# Mutations in a minibinder against a sigma factor-like helix-turn-helix protein

The target is a sigma factor-like helix-turn-helix DNA-binding protein from Candidatus Binatus sp.: MKRQLNARKSTLPDVNHREDEARQLLAALPSQEQRIVRMRFGIDSEDYAVKEVARVLGISEAEVRTVEDKFLGRFRQTGPT

The starting design is a helical minibinder of 77 residues: PSVEEEILEGIPEQAKRYIKNGHELAKKVLETYEKVKKNGLSIEGLFKEVSKDPKLDEFFQMTLIVVESRVAKALAQ

Here is the predicted structure of the unmutated complex.
Amino acid sequence: MKRQLNARKSTLPDVNHREDEARQLLAALPSQEQRIVRMRFGIDSEDYAVKEVARVLGISEAEVRTVEDKFLGRFRQTGPT
Amino acid sequence: PSVEEEILEGIPEQAKRYIKNGHELAKKVLETYEKVKKNGLSIEGLFKEVSKDPKLDEFFQMTLIVVESRVAKALAQ
């Protein structure tokens, strides 16, 4: 039996479109950037602080923040960066 | 309890986890939640309020996606 997402769609604004769009945007990133986003926001995992993500992945905190801002900015699609 | 009620209850819980993990905009998510709650809590009311600040809007969208996914997984049990 399929999940009851269709019933939720009738009671919530744009739920399925937002989730599908977010997953497509995530899949378009390089693999390491996908890991950064998944860890920072808790997508199919626990969510982690910037310092922890940076330590685990061997990258700078600045890079972690840059990637998360880049990803979130794709939700707007219209503003200059 | 309805799906919407479960999602609404999950939003402040997720925002608290984000605050613990250093997402500064999560404090504004909680502030917005409490403001809307005083006037009649709904997901539509939350969207209307966050849309006034583009950065908060995109962060709230991510928060909501995570909460919805977790609620959907819980309902699939």

In the starting complex, the binder's first helix and the following loop meet target Arg40, Phe41 and the loop running to Ala49. Its fourth helix lies across a largely hydrophobic target surface that includes Ala22, Phe41, Ile43, Phe71, Leu72 and Phe75, bordered by the charged Arg18, Glu19 and Arg76.

All structures and binding outcomes described here come from computation rather than measurement. Each variant mutates the baseline, which is the best binder design up to that point.

## Serine in place of Glu4, arginine in place of Tyr18, glycine in place of Ala72

Binder Tyr18, in the first helix, hydrogen-bonds to the backbone of target Phe41 and rests against Phe41 and Asp47. Binder Glu4 and Ala72 make no persistent contact. The variant ranks worse.

The new arginine keeps both Phe41 interactions but loses Asp47, while the serine and glycine only graze the target. A flexible chain may fit less well than a ring, although glycine could also weaken the fourth helix.

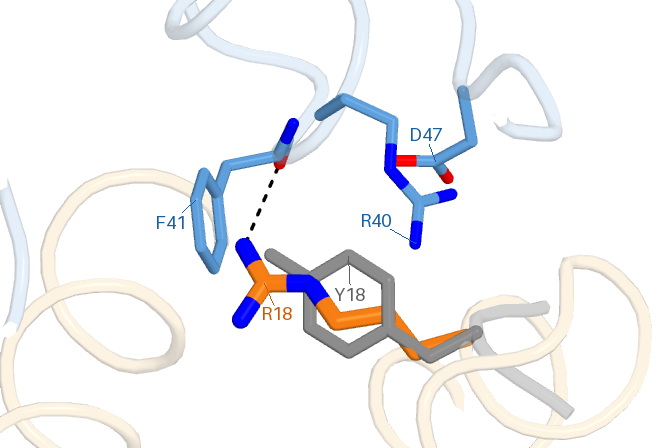
Arginine (orange) in place of Tyr18 (gray), with target Arg40, Phe41 and Asp47 (blue). Dashes in these pictures mark polar contacts in a single prediction; only those that persist from model to model count as bonds in the text.

## Lysine in place of Tyr18

The same tyrosine, which touches target Phe41 and Asp47, now changes alone. The mutation is predicted to be very harmful, and no reliable binding pose emerges. Lysine probably cannot supply the flat surface that tyrosine presents to Phe41, even with a charge complementary to Asp47.

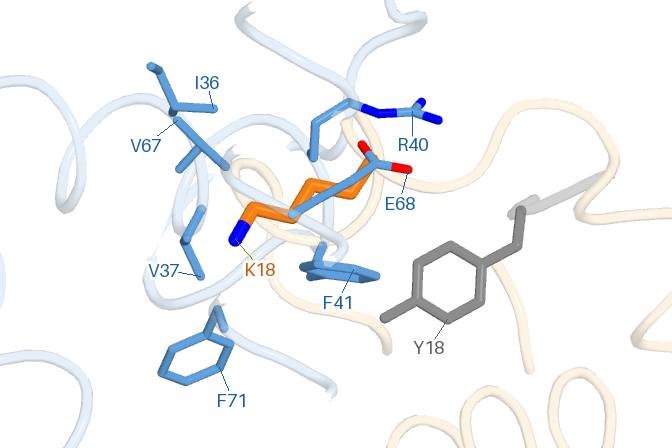
Lysine in place of Tyr18, overlaid on the baseline pose, with target Arg40, Phe41 and Phe71.

## Lysine in place of Glu4, glutamine in place of Glu58, phenylalanine in place of Met62

In the binder's fourth helix, Glu58 forms a salt bridge with target Arg76 and touches Leu72 and Phe75. Binder Met62 sits among target Phe41, Ile43, Phe71, Leu72 and Phe75, while Glu4 has no steady partner. This combination ranks worse.

The phenylalanine keeps methionine's neighbors, but the glutamine makes only faint contact and the binder shifts. Either the lost salt bridge or the bulkier ring could be responsible.

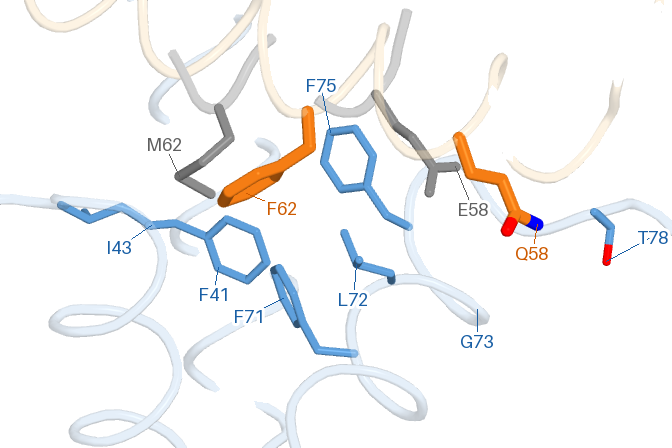
Phenylalanine in place of Met62 and glutamine in place of Glu58, with target Phe41, Phe71, Leu72 and Phe75.

## Leucine in place of Ile43

Binder Ile43 lies in the third helix and has no lasting contact with the target. The mutation is predicted to be harmful. Leucine makes no steady contact either, so the interface does not explain the result.

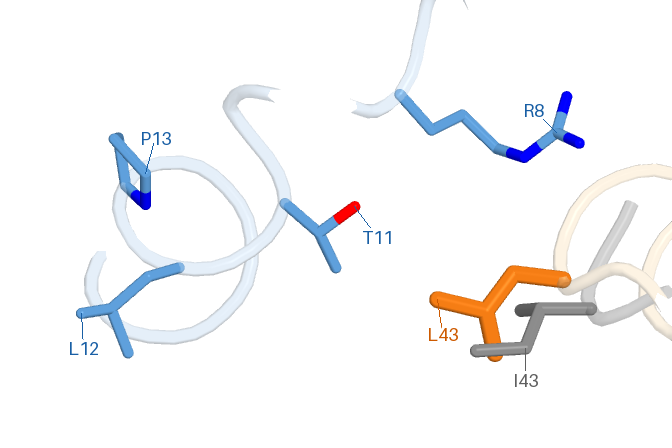
Leucine in place of binder Ile43, with target Arg8, Thr11, Leu12 and Pro13.

## Glutamate in place of Tyr18, phenylalanine in place of His23, valine in place of Glu58

Binder His23, in a loop, hydrogen-bonds to target Arg40 and lies against Phe41. Binder Tyr18 also meets Phe41, and Glu58 pairs with target Arg76. The variant ranks far worse and cannot be placed confidently on the target. Polar interactions are removed on both sides of the site, so no single mutation can be blamed.

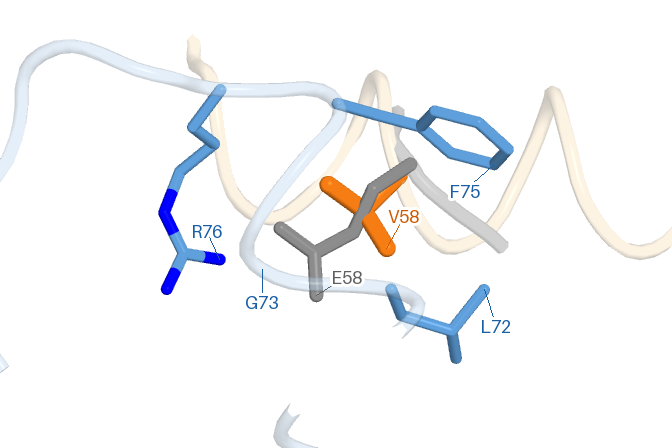
Valine in place of Glu58, overlaid on the baseline pose, with target Leu72, Phe75 and Arg76.

## Isoleucine in place of Phe47, tyrosine in place of Met62, valine in place of Glu68

Binder Phe47 touches target Arg18, binder Met62 occupies the hydrophobic surface, and binder Glu68 touches target Val15. Together the mutations are predicted to be very harmful.

The tyrosine hydrogen-bonds to the backbone of target Phe71 and the valine retains Val15, but the isoleucine scarcely reaches Arg18. The salt bridge to target Arg76 and some contacts with Asp47 disappear. The larger residue at position 62 may displace its neighbors, though its effect is not isolated.

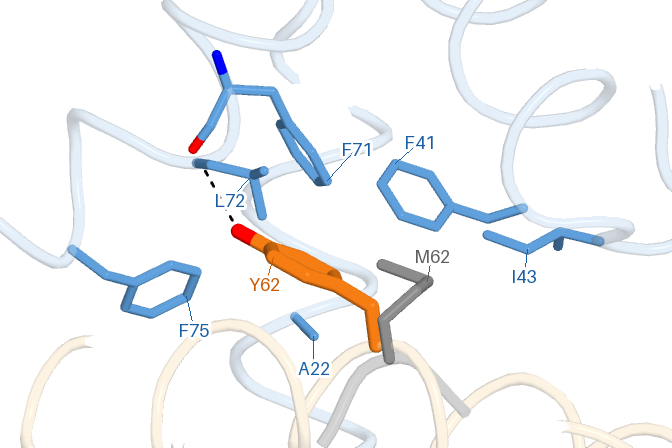
Tyrosine in place of Met62, with target Phe41, Phe71, Leu72 and Phe75.

## Tyrosine in place of Gly22, glutamate in place of Pro54

Binder Gly22, in the loop, brushes target Arg40, and binder Pro54, early in the fourth helix, brushes Arg76. The pair ranks much worse, with no dependable pose. Glycine and proline both have unusual backbone preferences, so replacing them may distort the binder's local shape.

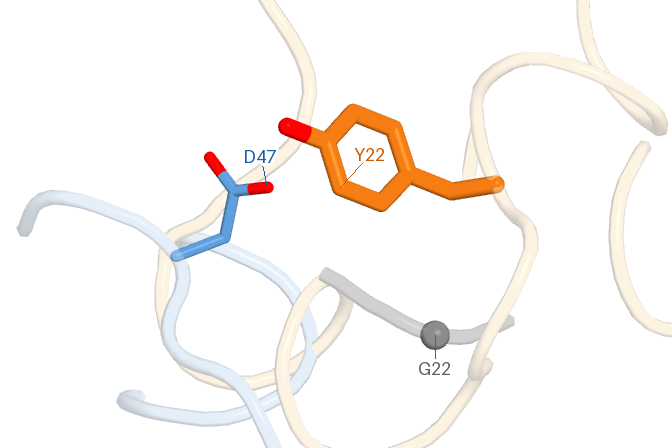
Tyrosine in place of Gly22, overlaid on the baseline pose, with target Asp47.

## Methionine in place of His23

Binder His23 hydrogen-bonds to both the backbone and the side chain of target Arg40 and touches Phe41. This single mutation is predicted to be strongly harmful, and the binder's placement becomes uncertain. Methionine offers comparable bulk but cannot reproduce those hydrogen bonds, which suggests that they anchor the loop.

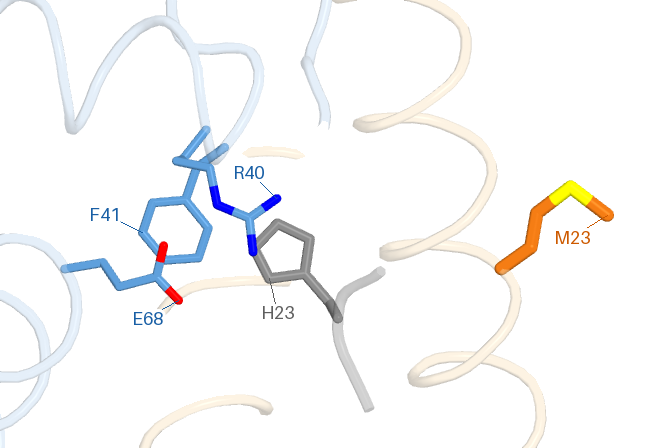
Methionine in place of His23, overlaid on the baseline pose, with target Arg40, Phe41 and Glu68.

## Threonine in place of Ile7, glutamine in place of Glu68

Binder Ile7 has no steady target contact, and binder Glu68 rests on target Val15. The variant ranks better and becomes the baseline.

The glutamine keeps Val15 and adds hydrogen bonds to target Asn16 and Glu19, while the threonine stays out of contact. Elsewhere, binder Met62 loses some packing and Lys73 loses its salt bridge to target Asp44. Removing a negative charge near Glu19 is a plausible benefit, but the threonine may also contribute.

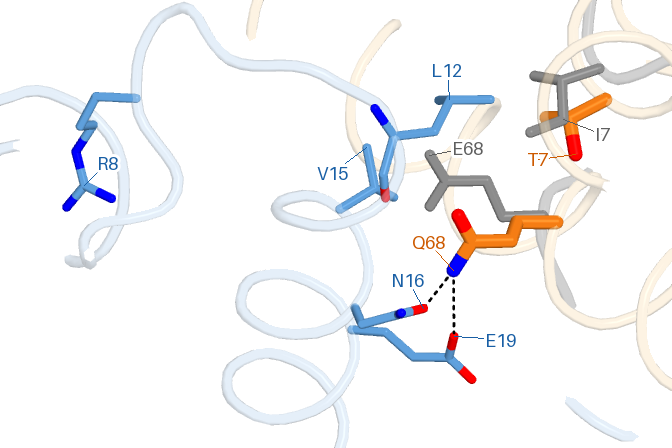
Glutamine in place of Glu68 and threonine in place of Ile7, with target Val15, Asn16 and Glu19.

## Tryptophan in place of Gln61

Binder Gln61, in the fourth helix, touches only target Phe75. The mutation is predicted to be helpful and is carried forward. Tryptophan retains Phe75 and also reaches target Asp14, Val15 and Arg18. Its broad ring probably helps by bridging these two parts of the target.

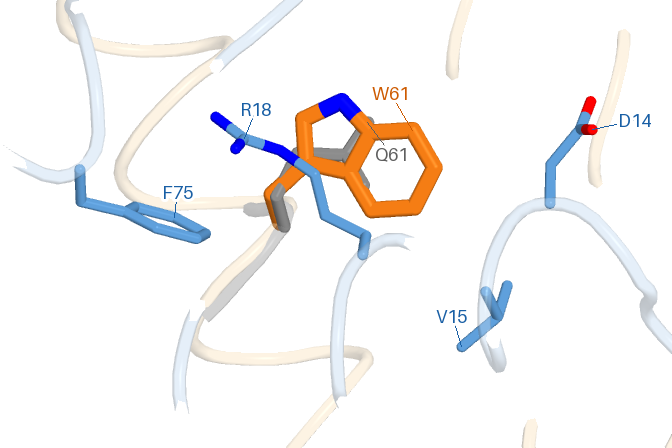
Tryptophan in place of Gln61, with target Asp14, Val15, Arg18 and Phe75.

## Phenylalanine in place of Glu58

Binder Glu58 lies against target Leu72 and Phe75 and pairs with Arg76. The variant ranks far worse. Phenylalanine keeps the two hydrophobic neighbors but loses Arg76 entirely, suggesting that charge pairing matters more here than added nonpolar surface.

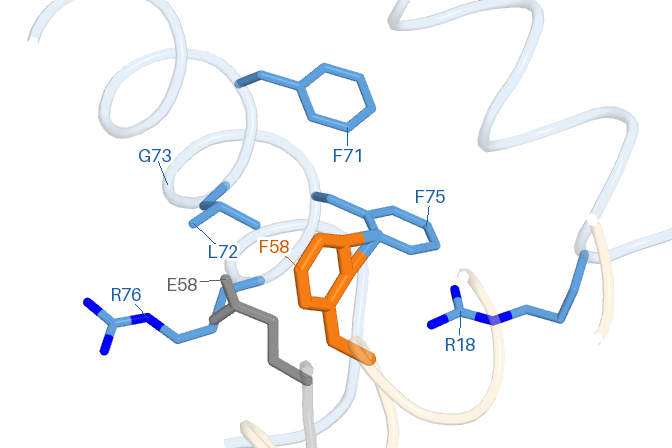
Phenylalanine in place of Glu58, with target Leu72, Phe75 and Arg76.

## Asparagine in place of Gln14, glutamine in place of Asn21, methionine in place of Ile65

Binder Gln14 hydrogen-bonds to target Asp47, and binder Asn21 to Arg40 and the backbone of Asp47 and Ala49. Binder Ile65 contacts target Arg18, Glu19 and Phe75. The set is predicted to be very harmful, leaving no trustworthy pose. Each mutation preserves chemical class, so side-chain length or shape probably matters at one or more of these positions.

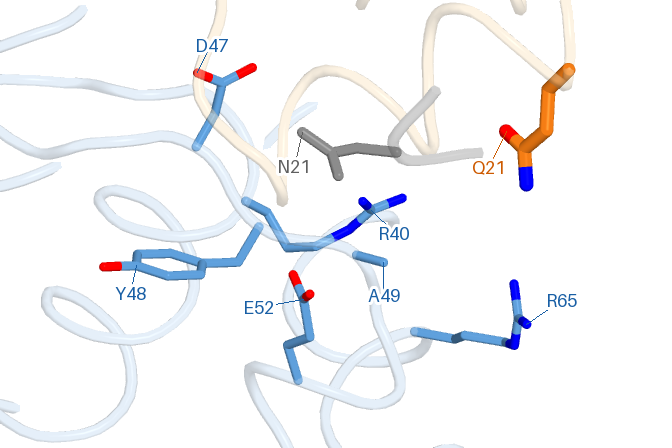
Glutamine in place of Asn21, overlaid on the baseline pose, with target Arg40, Asp47, Tyr48 and Ala49.

## Tyrosine in place of Glu4 and of Arg17, tryptophan in place of Ser69

In this baseline, binder Glu4 touches target Leu12, binder Arg17 forms a salt bridge with Asp47, and binder Ser69 hydrogen-bonds to Arg23. The result ranks much worse.

The tryptophan gains contacts with target Glu19 and Ile43, and binder Tyr4 keeps Leu12. However, Tyr17 only skims target Asp47, and binder Gln14 and Glu58 lose their polar interactions. The added packing apparently cannot offset these losses.

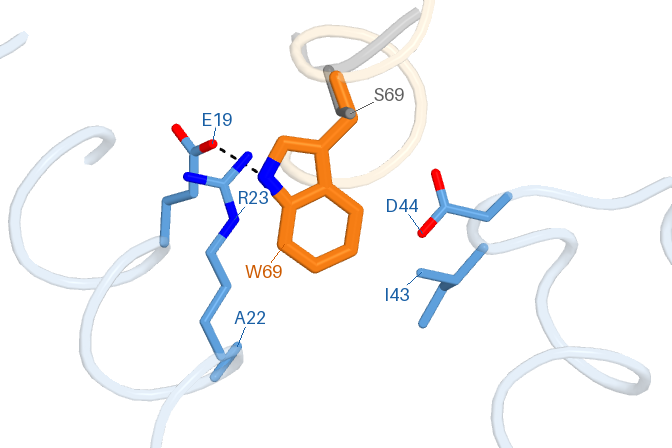
Tryptophan in place of Ser69, with target Glu19, Arg23 and Ile43.

## Arginine in place of Glu58, phenylalanine in place of Ile65, glutamate in place of Gln68

Binder Glu58 pairs with target Arg76, binder Ile65 meets Arg18, Glu19 and Phe75, and binder Gln68 hydrogen-bonds to Asn16 and Glu19. The variant ranks worse.

In a shifted pose, the arginine touches only target Gly73, the phenylalanine lies against Glu19, Ala22 and Ile43, and the glutamate pairs with Arg18. Binder Trp61 loses target Asp14 and Val15. Repulsion from Arg76 or extra bulk at position 65 may cause the movement.

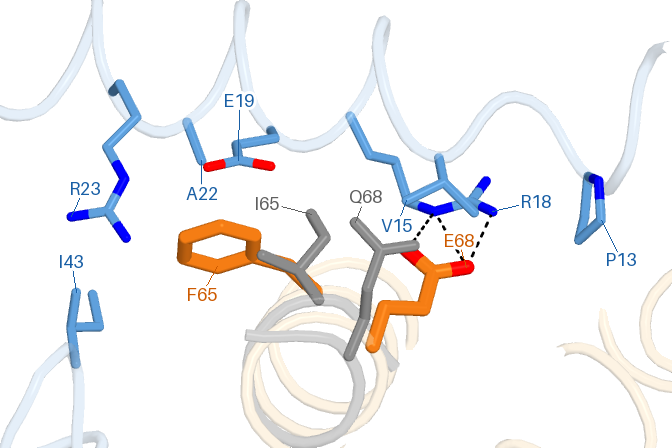
Phenylalanine in place of Ile65 and glutamate in place of Gln68, with target Val15, Arg18, Glu19 and Ala22.

## Isoleucine in place of Trp61

Binder Trp61 spans target Asp14, Val15, Arg18 and Phe75. Replacing it is predicted to be harmful. Isoleucine touches Arg18, Glu19 and Phe75 but misses Asp14 and Val15, and the binder moves. The smaller side chain seems unable to cover the same span.

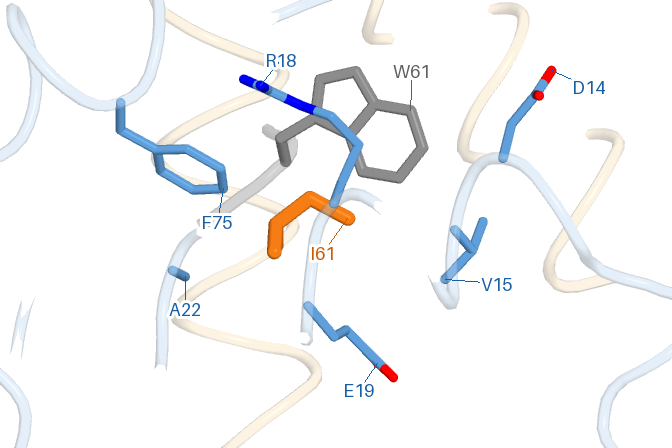
Isoleucine in place of Trp61, with target Asp14, Val15, Arg18 and Phe75.

## Glutamine in place of Glu4, serine in place of Val66

Binder Glu4 rests on target Leu12, while binder Val66 lightly touches Phe41, Gly42 and Ile43. This variant ranks far worse.

The serine hydrogen-bonds to the backbone of Phe41 and Gly42, but the glutamine makes only slight contact, and binder Asn21, Leu64 and Ile65 lose interactions. A polar group may be costly beside the hydrophobic surface, although the two mutations are not separated.

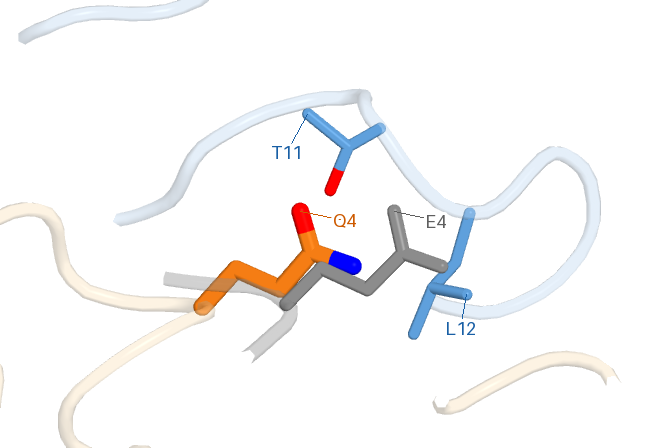
Glutamine in place of Glu4, with target Thr11 and Leu12.

## Lysine in place of Glu4, leucine in place of Glu6, isoleucine in place of Met62

Binder Glu4 touches target Leu12, binder Glu6 has no steady partner, and binder Met62 contacts Phe41, Phe71 and Phe75. The combination is predicted to be helpful, and all three mutations enter the baseline.

The isoleucine keeps Phe41 and Phe75, while neither the lysine nor the leucine engages the target. Binder Phe47 and Trp61 gain contact with target Pro13. A compact residue at position 62 may seat the helix better, or the loss of two negative charges may help.

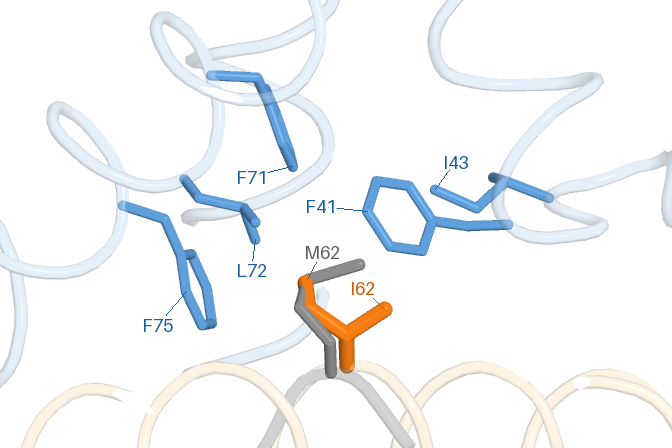
Isoleucine in place of Met62, with target Phe41, Phe71 and Phe75.

## Methionine in place of Gln14, isoleucine in place of Glu44, lysine in place of Arg70

Binder Gln14 hydrogen-bonds to target Asp47, and binder Glu44 touches Leu12. Binder Arg70 bonds to the backbone of target Gly42 and Ser45 and pairs with Asp47. The variant ranks about the same, and the baseline is retained.

The lysine keeps the backbone bonds without the salt bridge, the methionine rests on Asp47, and the isoleucine keeps Leu12. A new salt bridge between binder Arg17 and target Glu46 may offset the losses.

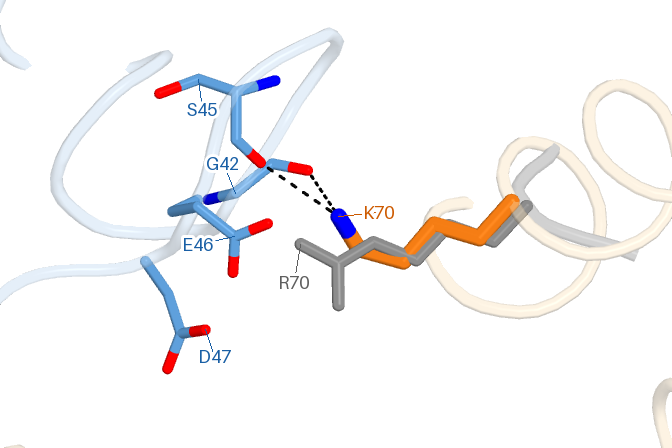
Lysine in place of Arg70, with target Gly42, Ser45, Glu46 and Asp47.

## Asparagine in place of Gln68

Binder Gln68 touches target Val15 and hydrogen-bonds to Asn16. The mutation is predicted to be harmless but is not carried forward. Asparagine keeps Val15 without the hydrogen bond, suggesting that a neutral amide matters more here than that particular bond.

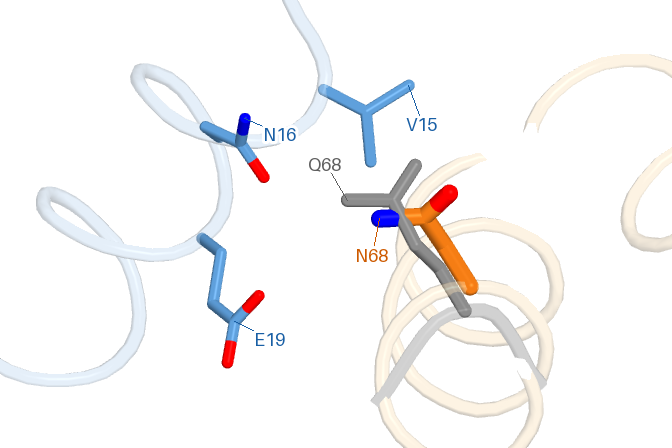
Asparagine in place of Gln68, with target Val15, Asn16 and Glu19.

## The final design

The best design overall has this sequence: PSVKELTLEGIPEQAKRYIKNGHELAKKVLETYEKVKKNGLSIEGLFKEVSKDPKLDEFFWITLIVVQSRVAKALAQ

It differs from the start by Lys4, Leu6, Thr7, Trp61, Ile62 and Gln68. It ranks far better than the starting design, and its interface is predicted with confidence.

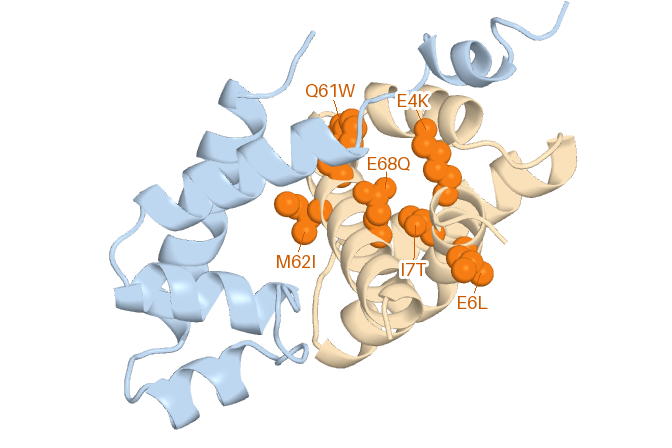
The final complex, with the target pale blue, the binder pale orange and the mutated side chains as orange spheres.

## What the target wants from a binder

Along the binder's fourth helix, the predictions favor a large aromatic at position 61, reaching from target Val15 to Phe75, and an acidic residue at 58, facing target Arg76. With less certainty, they favor aliphatic side chains at 62, 65 and 66 and a neutral amide at 68.

Around target Arg40, Phe41 and the following loop, they favor tyrosine at binder position 18 and histidine at 23, which both combine a ring with hydrogen bonding. Binder Asn21 and Arg17 supply further polar contacts, and either arginine or lysine at 70 reaches the target backbone.

The predictions disfavor lysine at 18, methionine at 23, phenylalanine at 58, isoleucine at 61 and, for no evident reason, leucine at 43. Variants with aromatics at 62 or 65, or without Gly22 and Pro54, also rank worse, although these changes occur only in combination. New contacts generally do not pay when they come at the expense of the established anchors.